# Shaping a minibinder's interface with a Peronosporaceae protein

Target, a ubiquitin-like domain-containing protein from Peronosporaceae: MPQPVLNLGSLAAASKDDAGKRGEESKFDHAMALQEEPIQITFLLPDDSTVSNEFKKGHTIAVLKAFLENEYDLNQEETELCLDGTVLLDPFSLTDFPCVLESSAIDIQVRHHSSDDAKSRK

Starting minibinder, 90 residues long: SEEEEERKREFLRLVEEWIEEVEEFMERKEAPEELREEIRERIRELIDLAIYYFKKVPTEQVKLLIGSFRRKAMLYIMMRLRAYRAKAAQ

The two are predicted to dock like this:
């Protein structure tokens, strides 16, 4: 028989007063508003060209890859996105990265595994 | 190996903390049982996805991975609670 999951951490929640509850709602309002904030993303493509588009900070990396696939025919499975040296996984949100939280524009490096991109320049 | 076992222990600890956080939040917000079941189903889906990516990420990204899913889940729960309450207030 599985043990019921009791709220063992509820002591912290039980100790909050009215001011704590208003602060909690304001914190979530801020986080929700952040999801809708615009951000300009400049993609640094493997051929040294750049493309830019506006996204929302709440967008996931999968959304960014879908944009690149739809507009520039970069297959999502062959595309790797990097921000400041960190590989970005599909389920990450842009808000998972502190540099995004205070920025209106960022650069994302695009790596593409299509084996013949070195031959298809120009 | 010892690194693999430590990695698994950390992942499981973070998931357990995440599950406890979700249940505590739903209880604190007095979410109706119908909504709690909807949220639990979604959380199970997110945990399955986290397990999939856990197998693919380097060890130094395990905390980032779980943190990402926890933040996403918390926002989802809050949005669902507010949508549910807005409909009930009509």
């Amino acid at each position: 028989m599985p043990q019921p999951v009791l709220n063992l951490g509820s002591l912290a929640a039980a100790s909050k007063d009215d001011a704590g509850k208003r602060g909690e709602e304001s914190k979530f309002d801020h986080a929700m508003a952040l999801q809708e904030e615009p951000i300009q993303i400049t993609f640094l493509l493997p051929d040294d060209s750049t493309v830019s588009n506006e996204f929302k900070k709440g967008h996931t990396i999968a959304v960014l890859k879908a944009f690149l696939e739809n507009e520039y025919d970069l297959n999502q499975e062959e595309t790797e996105l990097c921000l400041d040296g960190t590989v970005l996984l599909d389920p990450f949100s842009l808000t998972d990265f502190p540099c995004v939280l205070e920025s209106s524009a960022i650069d994302i490096q695009v790596r593409h595994h299509s084996s013949d991109d070195a031959k298809s320049r120009k | 190996s010892e690194e693999e076992e430590e990695r698994k222990r950390e992942f499981l600890r973070l998931v357990e903390e995440w599950i406890e956080e979700v249940e505590e939040f739903m209880e604190r917000k007095e979410a109706p049982e119908e909504l709690r079941e909807e949220i639990r189903e979604r959380i199970r889906e997110l945990i399955d996805l986290a397990i999939y990516y856990f197998k693919k990420v380097p060890t130094e990204q395990v905390k980032l991975l779980i943190g990402s899913f926890r933040r996403k889940a918390m926002l989802y729960i809050m949005m669902r609670l507010r949508a549910y309450r807005a409909k009930a207030a009509q």

The site has two parts. A target helix presents hydrophobic F28 and M32 beside acidic E24, E25 and D29. A target loop presents L89, P91 and F92, with acidic D96 just beyond. The binder's third helix spans both, while its first helix reaches E24 and E25 and its second meets P91.

None of these binders has been made or tested, so every structure and effect on binding is a prediction. Each step makes substitutions in the template, the best binder so far.

## The target loop and the helical face

Q: What happens with L64M+S68M, two substitutions in the binder's third helix?

A: The pair is predicted to diminish binding. Binder L64 rests against target F92, whereas M64 only grazes target T86. M68 touches target F92 and D96 but lacks the serine's hydrogen bond to D96, and the binder shifts. Either loss could be responsible, and the template stays.

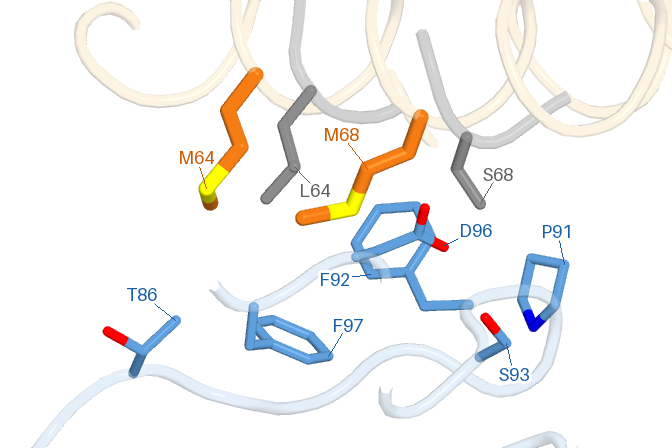
L64M+S68M near target T86, F92 and D96, with old side chains in gray, new ones in orange and target residues in blue. Here and below, any dashes link polar atoms that lie close in one sampled model; the text goes by what most predictions agree on, which may be fewer bonds.

Q: How does M74W, farther along that helix, fare?

A: Predicted affinity increases, and W74 enters the template. The methionine has no lasting contact, but the tryptophan lies against target K27, F28 and A31. Its broad ring probably covers surface that methionine leaves exposed. The pose also adjusts, and binder R85 gains a salt bridge to target E25.

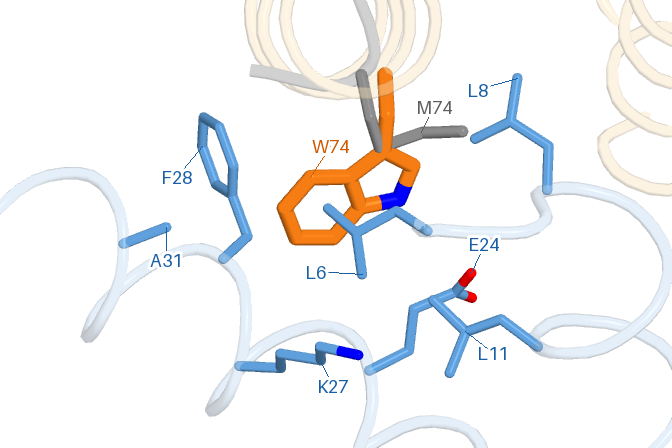
M74W beside target K27, F28 and A31.

Q: What about Q61W+M78I, toward opposite ends of the third helix?

A: This step comes out far behind in the prediction and is dropped. Binder W61 reaches target L89 and F92, where glutamine only brushes T86 and V87, and binder I78 still meets target F28. However, binder L75 loses F28, and binder R82 and R85 lose their salt bridges to target E25. A bulky ring or a branched side chain may disturb the helix's fit, but the pair cannot tell us which.

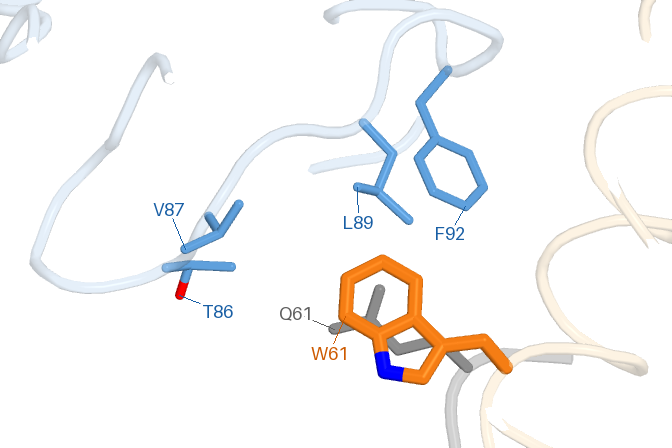
Q61W with target T86, V87, L89 and F92.

Q: How does binding respond to Y53D in the second helix?

A: It is expected to hurt, so Y53 stays. The tyrosine lies against target P91, which aspartate hardly reaches. Aromatic rings suit proline's nonpolar surface, and an acid may also be repelled by nearby target D90. The binder's R85 salt bridge is lost, and gains elsewhere, including a bridge from binder K72 to target D96, do not compensate.

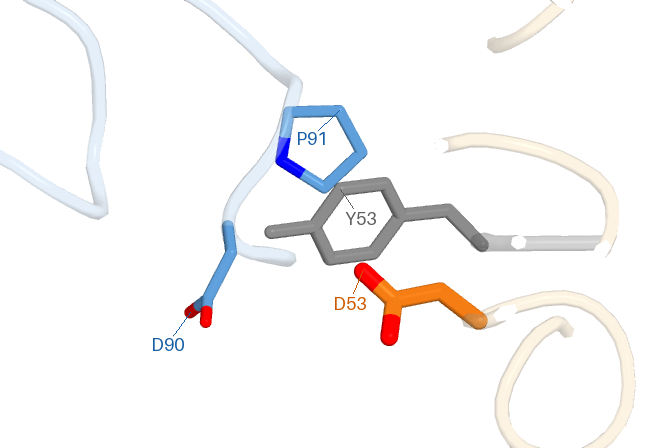
Y53D next to target D90 and P91.

## The acidic side chains and their neighbours

Q: Suppose the third helix takes R71K+W74M. What follows?

A: The variant underperforms in silico and is set aside. Binder R71 leans on target D96 in this template, while K71 forms a salt bridge there and a hydrogen bond to the backbone of target T95. Restoring methionine gives up the contacts with target K27, F28 and A31, and the binder's R85 bridge also goes. Since M74W alone is predicted to help, its reversal is the likelier cause.

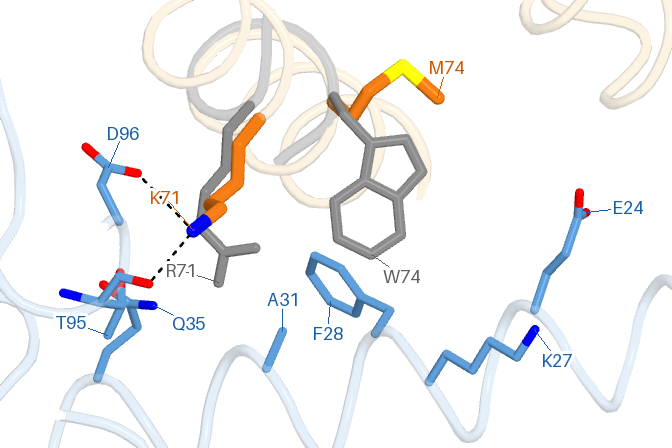
R71K+W74M with target K27, F28, A31, T95 and D96.

Q: Where does F69I+R82L, in the same helix, lead?

A: Predicted affinity decreases, leaving the template unchanged. Binder I69 loses the phenylalanine's contact with target P91. Binder L82 touches target E25 and F28 but cannot replace arginine's salt bridges to E25 and D29. The pose moves, and binder W74 leaves target A31. Both substitutions remove plausible interactions, so neither takes the blame alone.

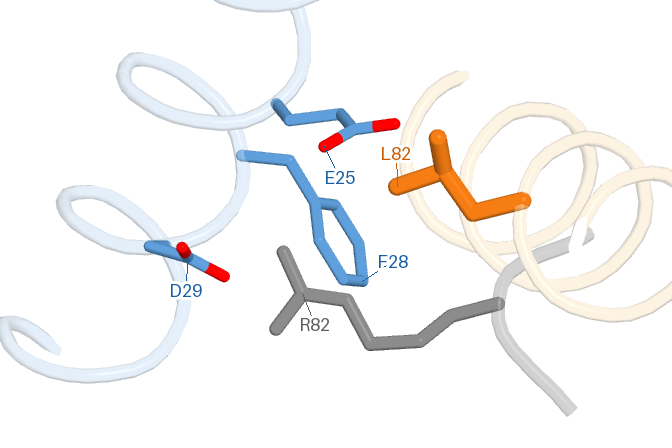
R82L facing target E25, F28 and D29.

Q: What do two arginines, Y53R+L75R, do in the second and third helices?

A: They are predicted to diminish binding sharply and are discarded. In the template, Y53 covers target P91 and L75 meets target F28. The variant cannot be placed reliably on the target, so its contacts are unknown. Burying charges against these nonpolar surfaces would probably be costly.

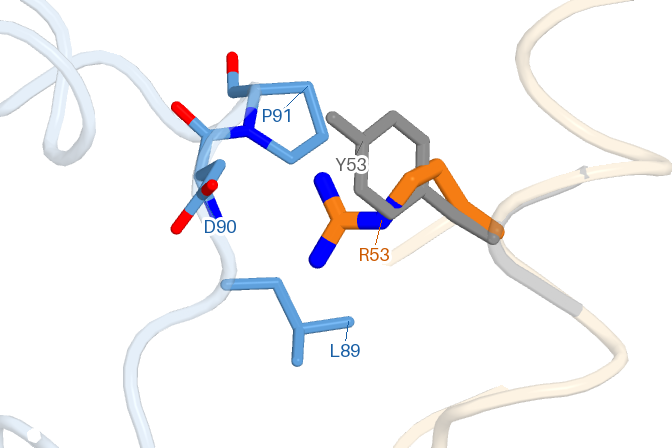
Y53R near target L89, D90 and P91, with the variant laid onto the earlier design's pose.

Q: And R85Y, near the end of the third helix?

A: Predicted affinity is essentially unchanged, and the template keeps R85. Tyrosine gives up the salt bridge to target E25 and finds no lasting partner. That bridge therefore seems to add little, perhaps because it is exposed to water and binder R82 already pairs with E25.

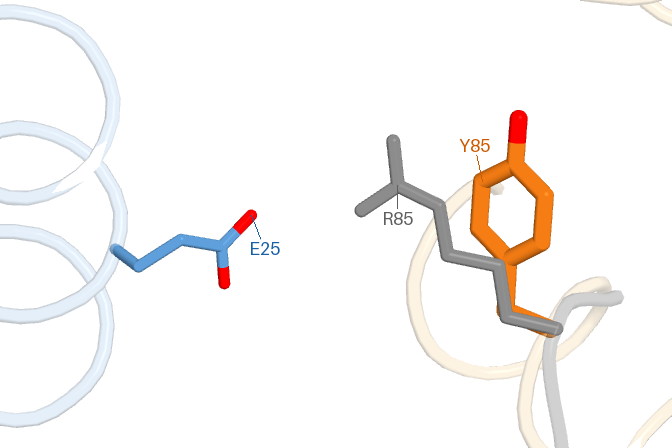
R85Y alongside target E25.

## The rim and the patch around target L89

Q: What is the effect of F25I+G67S, in the first and third helices?

A: The pair comes out ahead in the prediction, and both join the template. Direct contacts do not explain it: binder F25 touches target E24, while neither new residue engages the target consistently. Elsewhere, binder K29 gains a salt bridge to target E25, binder W74 a hydrogen bond to target E24, and binder M79 a contact with target M32, though W74 loses target A31. The benefit may be indirect, through internal packing or a steadier helix once flexible glycine is replaced.

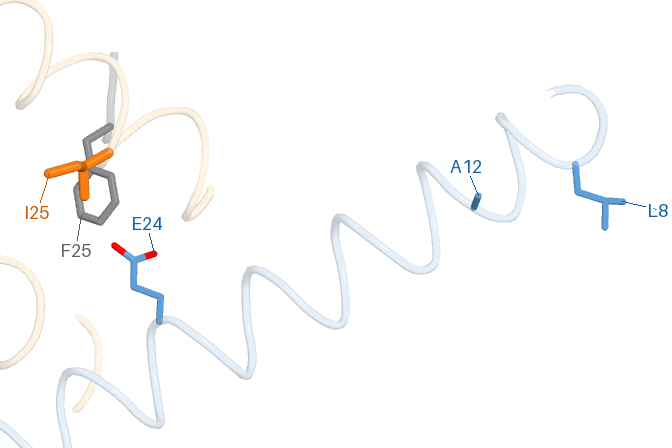
F25I with target L8, A12 and E24.

Q: How does Q61L+A73T, in the third helix, compare?

A: It is predicted to boost binding and becomes the template. Binder L61 settles against target L89, replacing glutamine's faint contacts with T86 and V87. Binder position 73 has no regular partner before or after. As the pose shifts, binder L49 and L65 reach target P91. Matching leucine with leucine is an appealing explanation, although T73 may contribute.

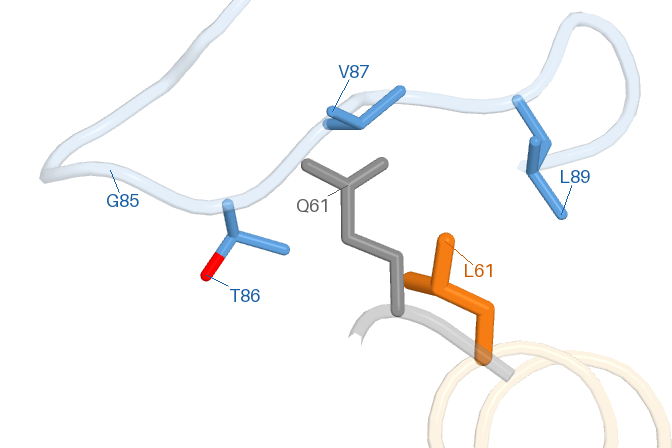
Q61L beside target T86, V87 and L89.

Q: What if that helix now takes L61E+R71K?

A: This is expected to hurt, and neither is kept. Binder E61 only skims target L89 and F92, and the pose changes. Binder K71 preserves the salt bridge to target D96. Putting a charge in place of a hydrophobic contact is the likelier problem, but R71K is never tried alone.

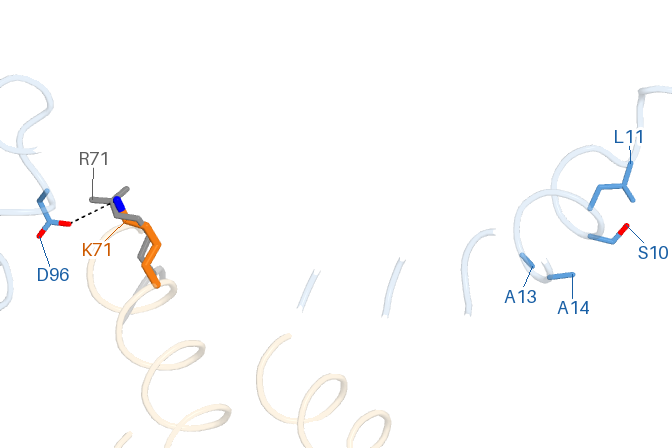
R71K with target S10, L11 and D96.

Q: Does R42L, in the second helix, change the picture?

A: The prediction stays about level, so R42 remains. The arginine's contact with target V5 and L6 is marginal, and leucine makes no lasting one. Binder W74 also loses its packing against target E24, with little apparent cost. Position 42 seems peripheral.

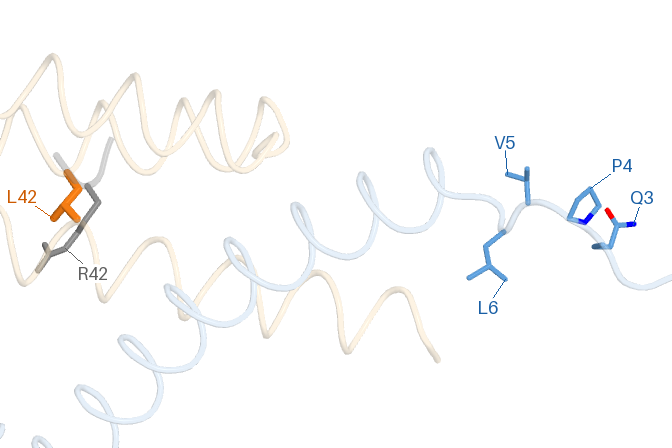
R42L near target V5 and L6.

Q: What does V57F do in the binder's loop before the third helix?

A: It performs much like the template in silico and is not adopted. Valine and phenylalanine both contact target L89. The larger ring finds no new partner, suggesting that valine already covers what is useful here.

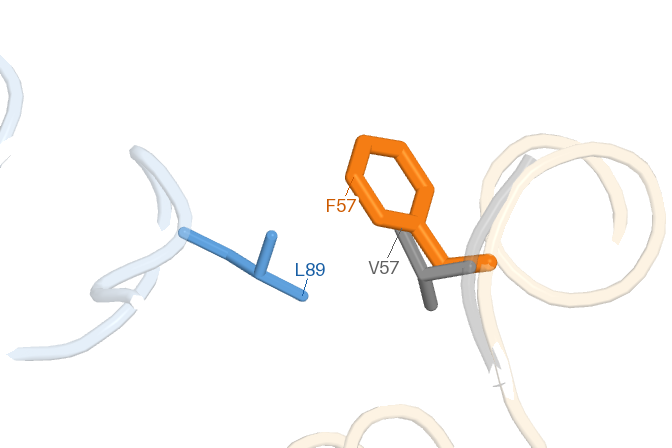
V57F next to target L89.

## The helical face and the binder's flanking helices

Q: How do R42Y+M79F, in the second and third helices, fare together?

A: Predicted binding hardly moves, and the template stands. Binder Y42 loses the arginine's faint contact with target V5 and L6. Binder F79 meets target F28 and M32 just as methionine does, so this position appears to accept either hydrophobic shape.

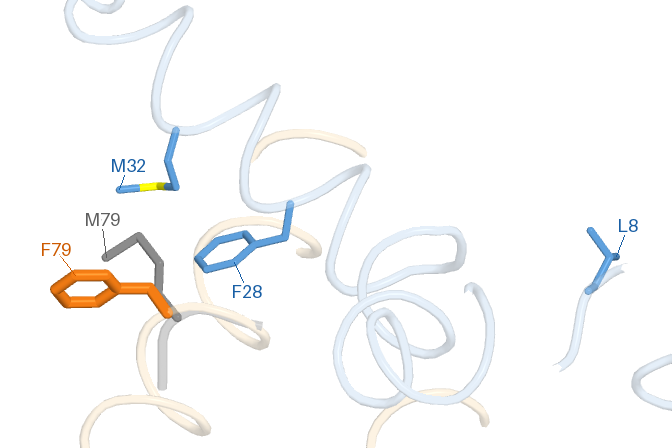
M79F with target L8, F28 and M32.

Q: What comes of E21A+E45D in the first and second helices?

A: The prediction is roughly a tie, and neither is carried forward. Neither position holds a contact with the target before or after, which probably explains why removing one acid and shortening another matters so little.

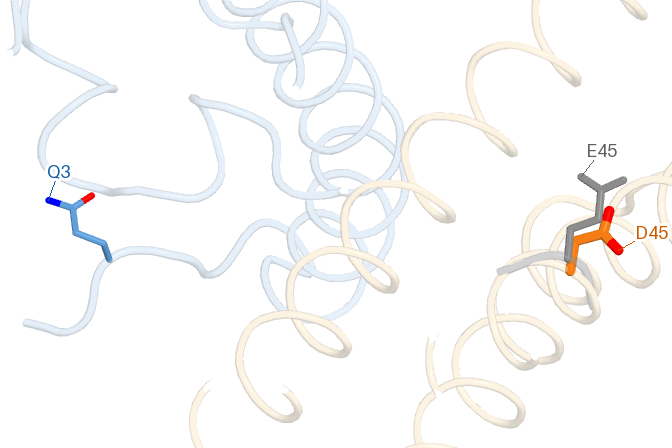
E45D with target Q3.

Q: And R28Y+Y52I, in those same helices?

A: Predicted affinity decreases steeply, and the pair is rejected. Binder Y28 loses arginine's salt bridge to target E24. The pose shifts, binder K29 loses target E24 and E25, and binder L49 leaves target P91. New contacts, such as binder L64 with target F97, do not make up for this. The lost charge pairing is a likely cause, although position 52, with no regular target contact in either form, might affect the binder's own packing.

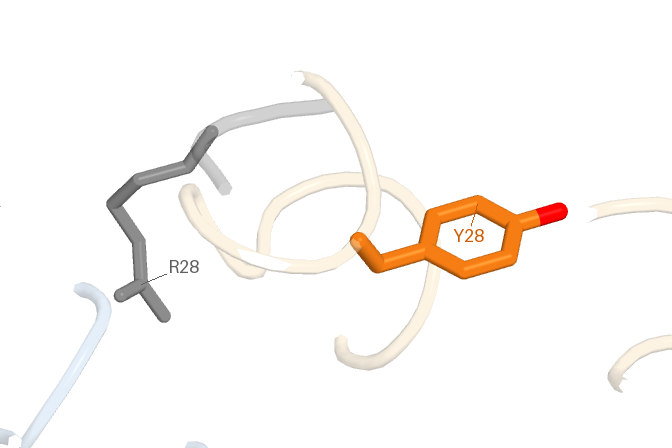
R28Y, with the old binder laid onto the new pose and no target residue close enough to draw.

## The whole interface

The best design comes from the Q61L+A73T step and carries F25I+Q61L+G67S+A73T+M74W. It far outperforms the starting binder in silico, with a confidently predicted interface.

Its sequence: SEEEEERKREFLRLVEEWIEEVEEIMERKEAPEELREEIRERIRELIDLAIYYFKKVPTELVKLLISSFRRKTWLYIMMRLRAYRAKAAQ

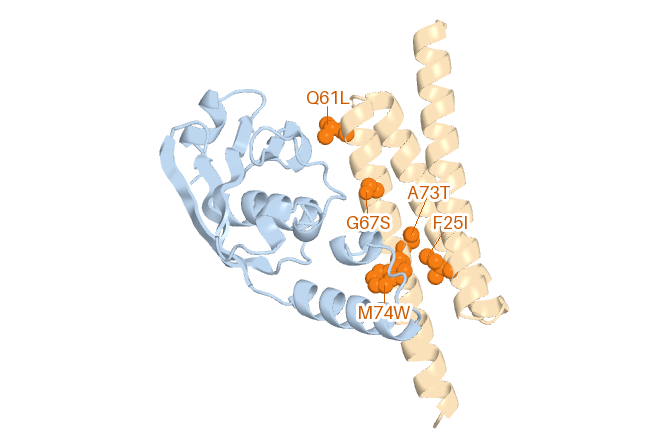
The final complex, with the target in pale blue, the binder in pale orange and side chains that differ from the start as orange spheres.

Against the target helix, the predictions favor tryptophan at binder position 74, the only gain traced to a single substitution. Hydrophobic binder residues L75, M78 and M79 join it around target F28. Positive charges at binder positions 28, 29 and 82 complement the target's E24, E25 and D29.

Against the target loop, they favor binder aromatics Y53 and F69 at target P91, supported by L49 and L65, and nonpolar binder V57 and L61 at target L89. Binder L64 and L65 cover target F92, while binder S68 and R71 give target D96 polar partners. Many of these preferences rest on paired substitutions or modelled contacts alone.

The predictions argue against adding charge at binder positions 53, 61 and 75, and against giving up the salt bridges of binder R28 and R82. They favor extra bulk where it reaches new surface without displacing contacts on the other part of the site.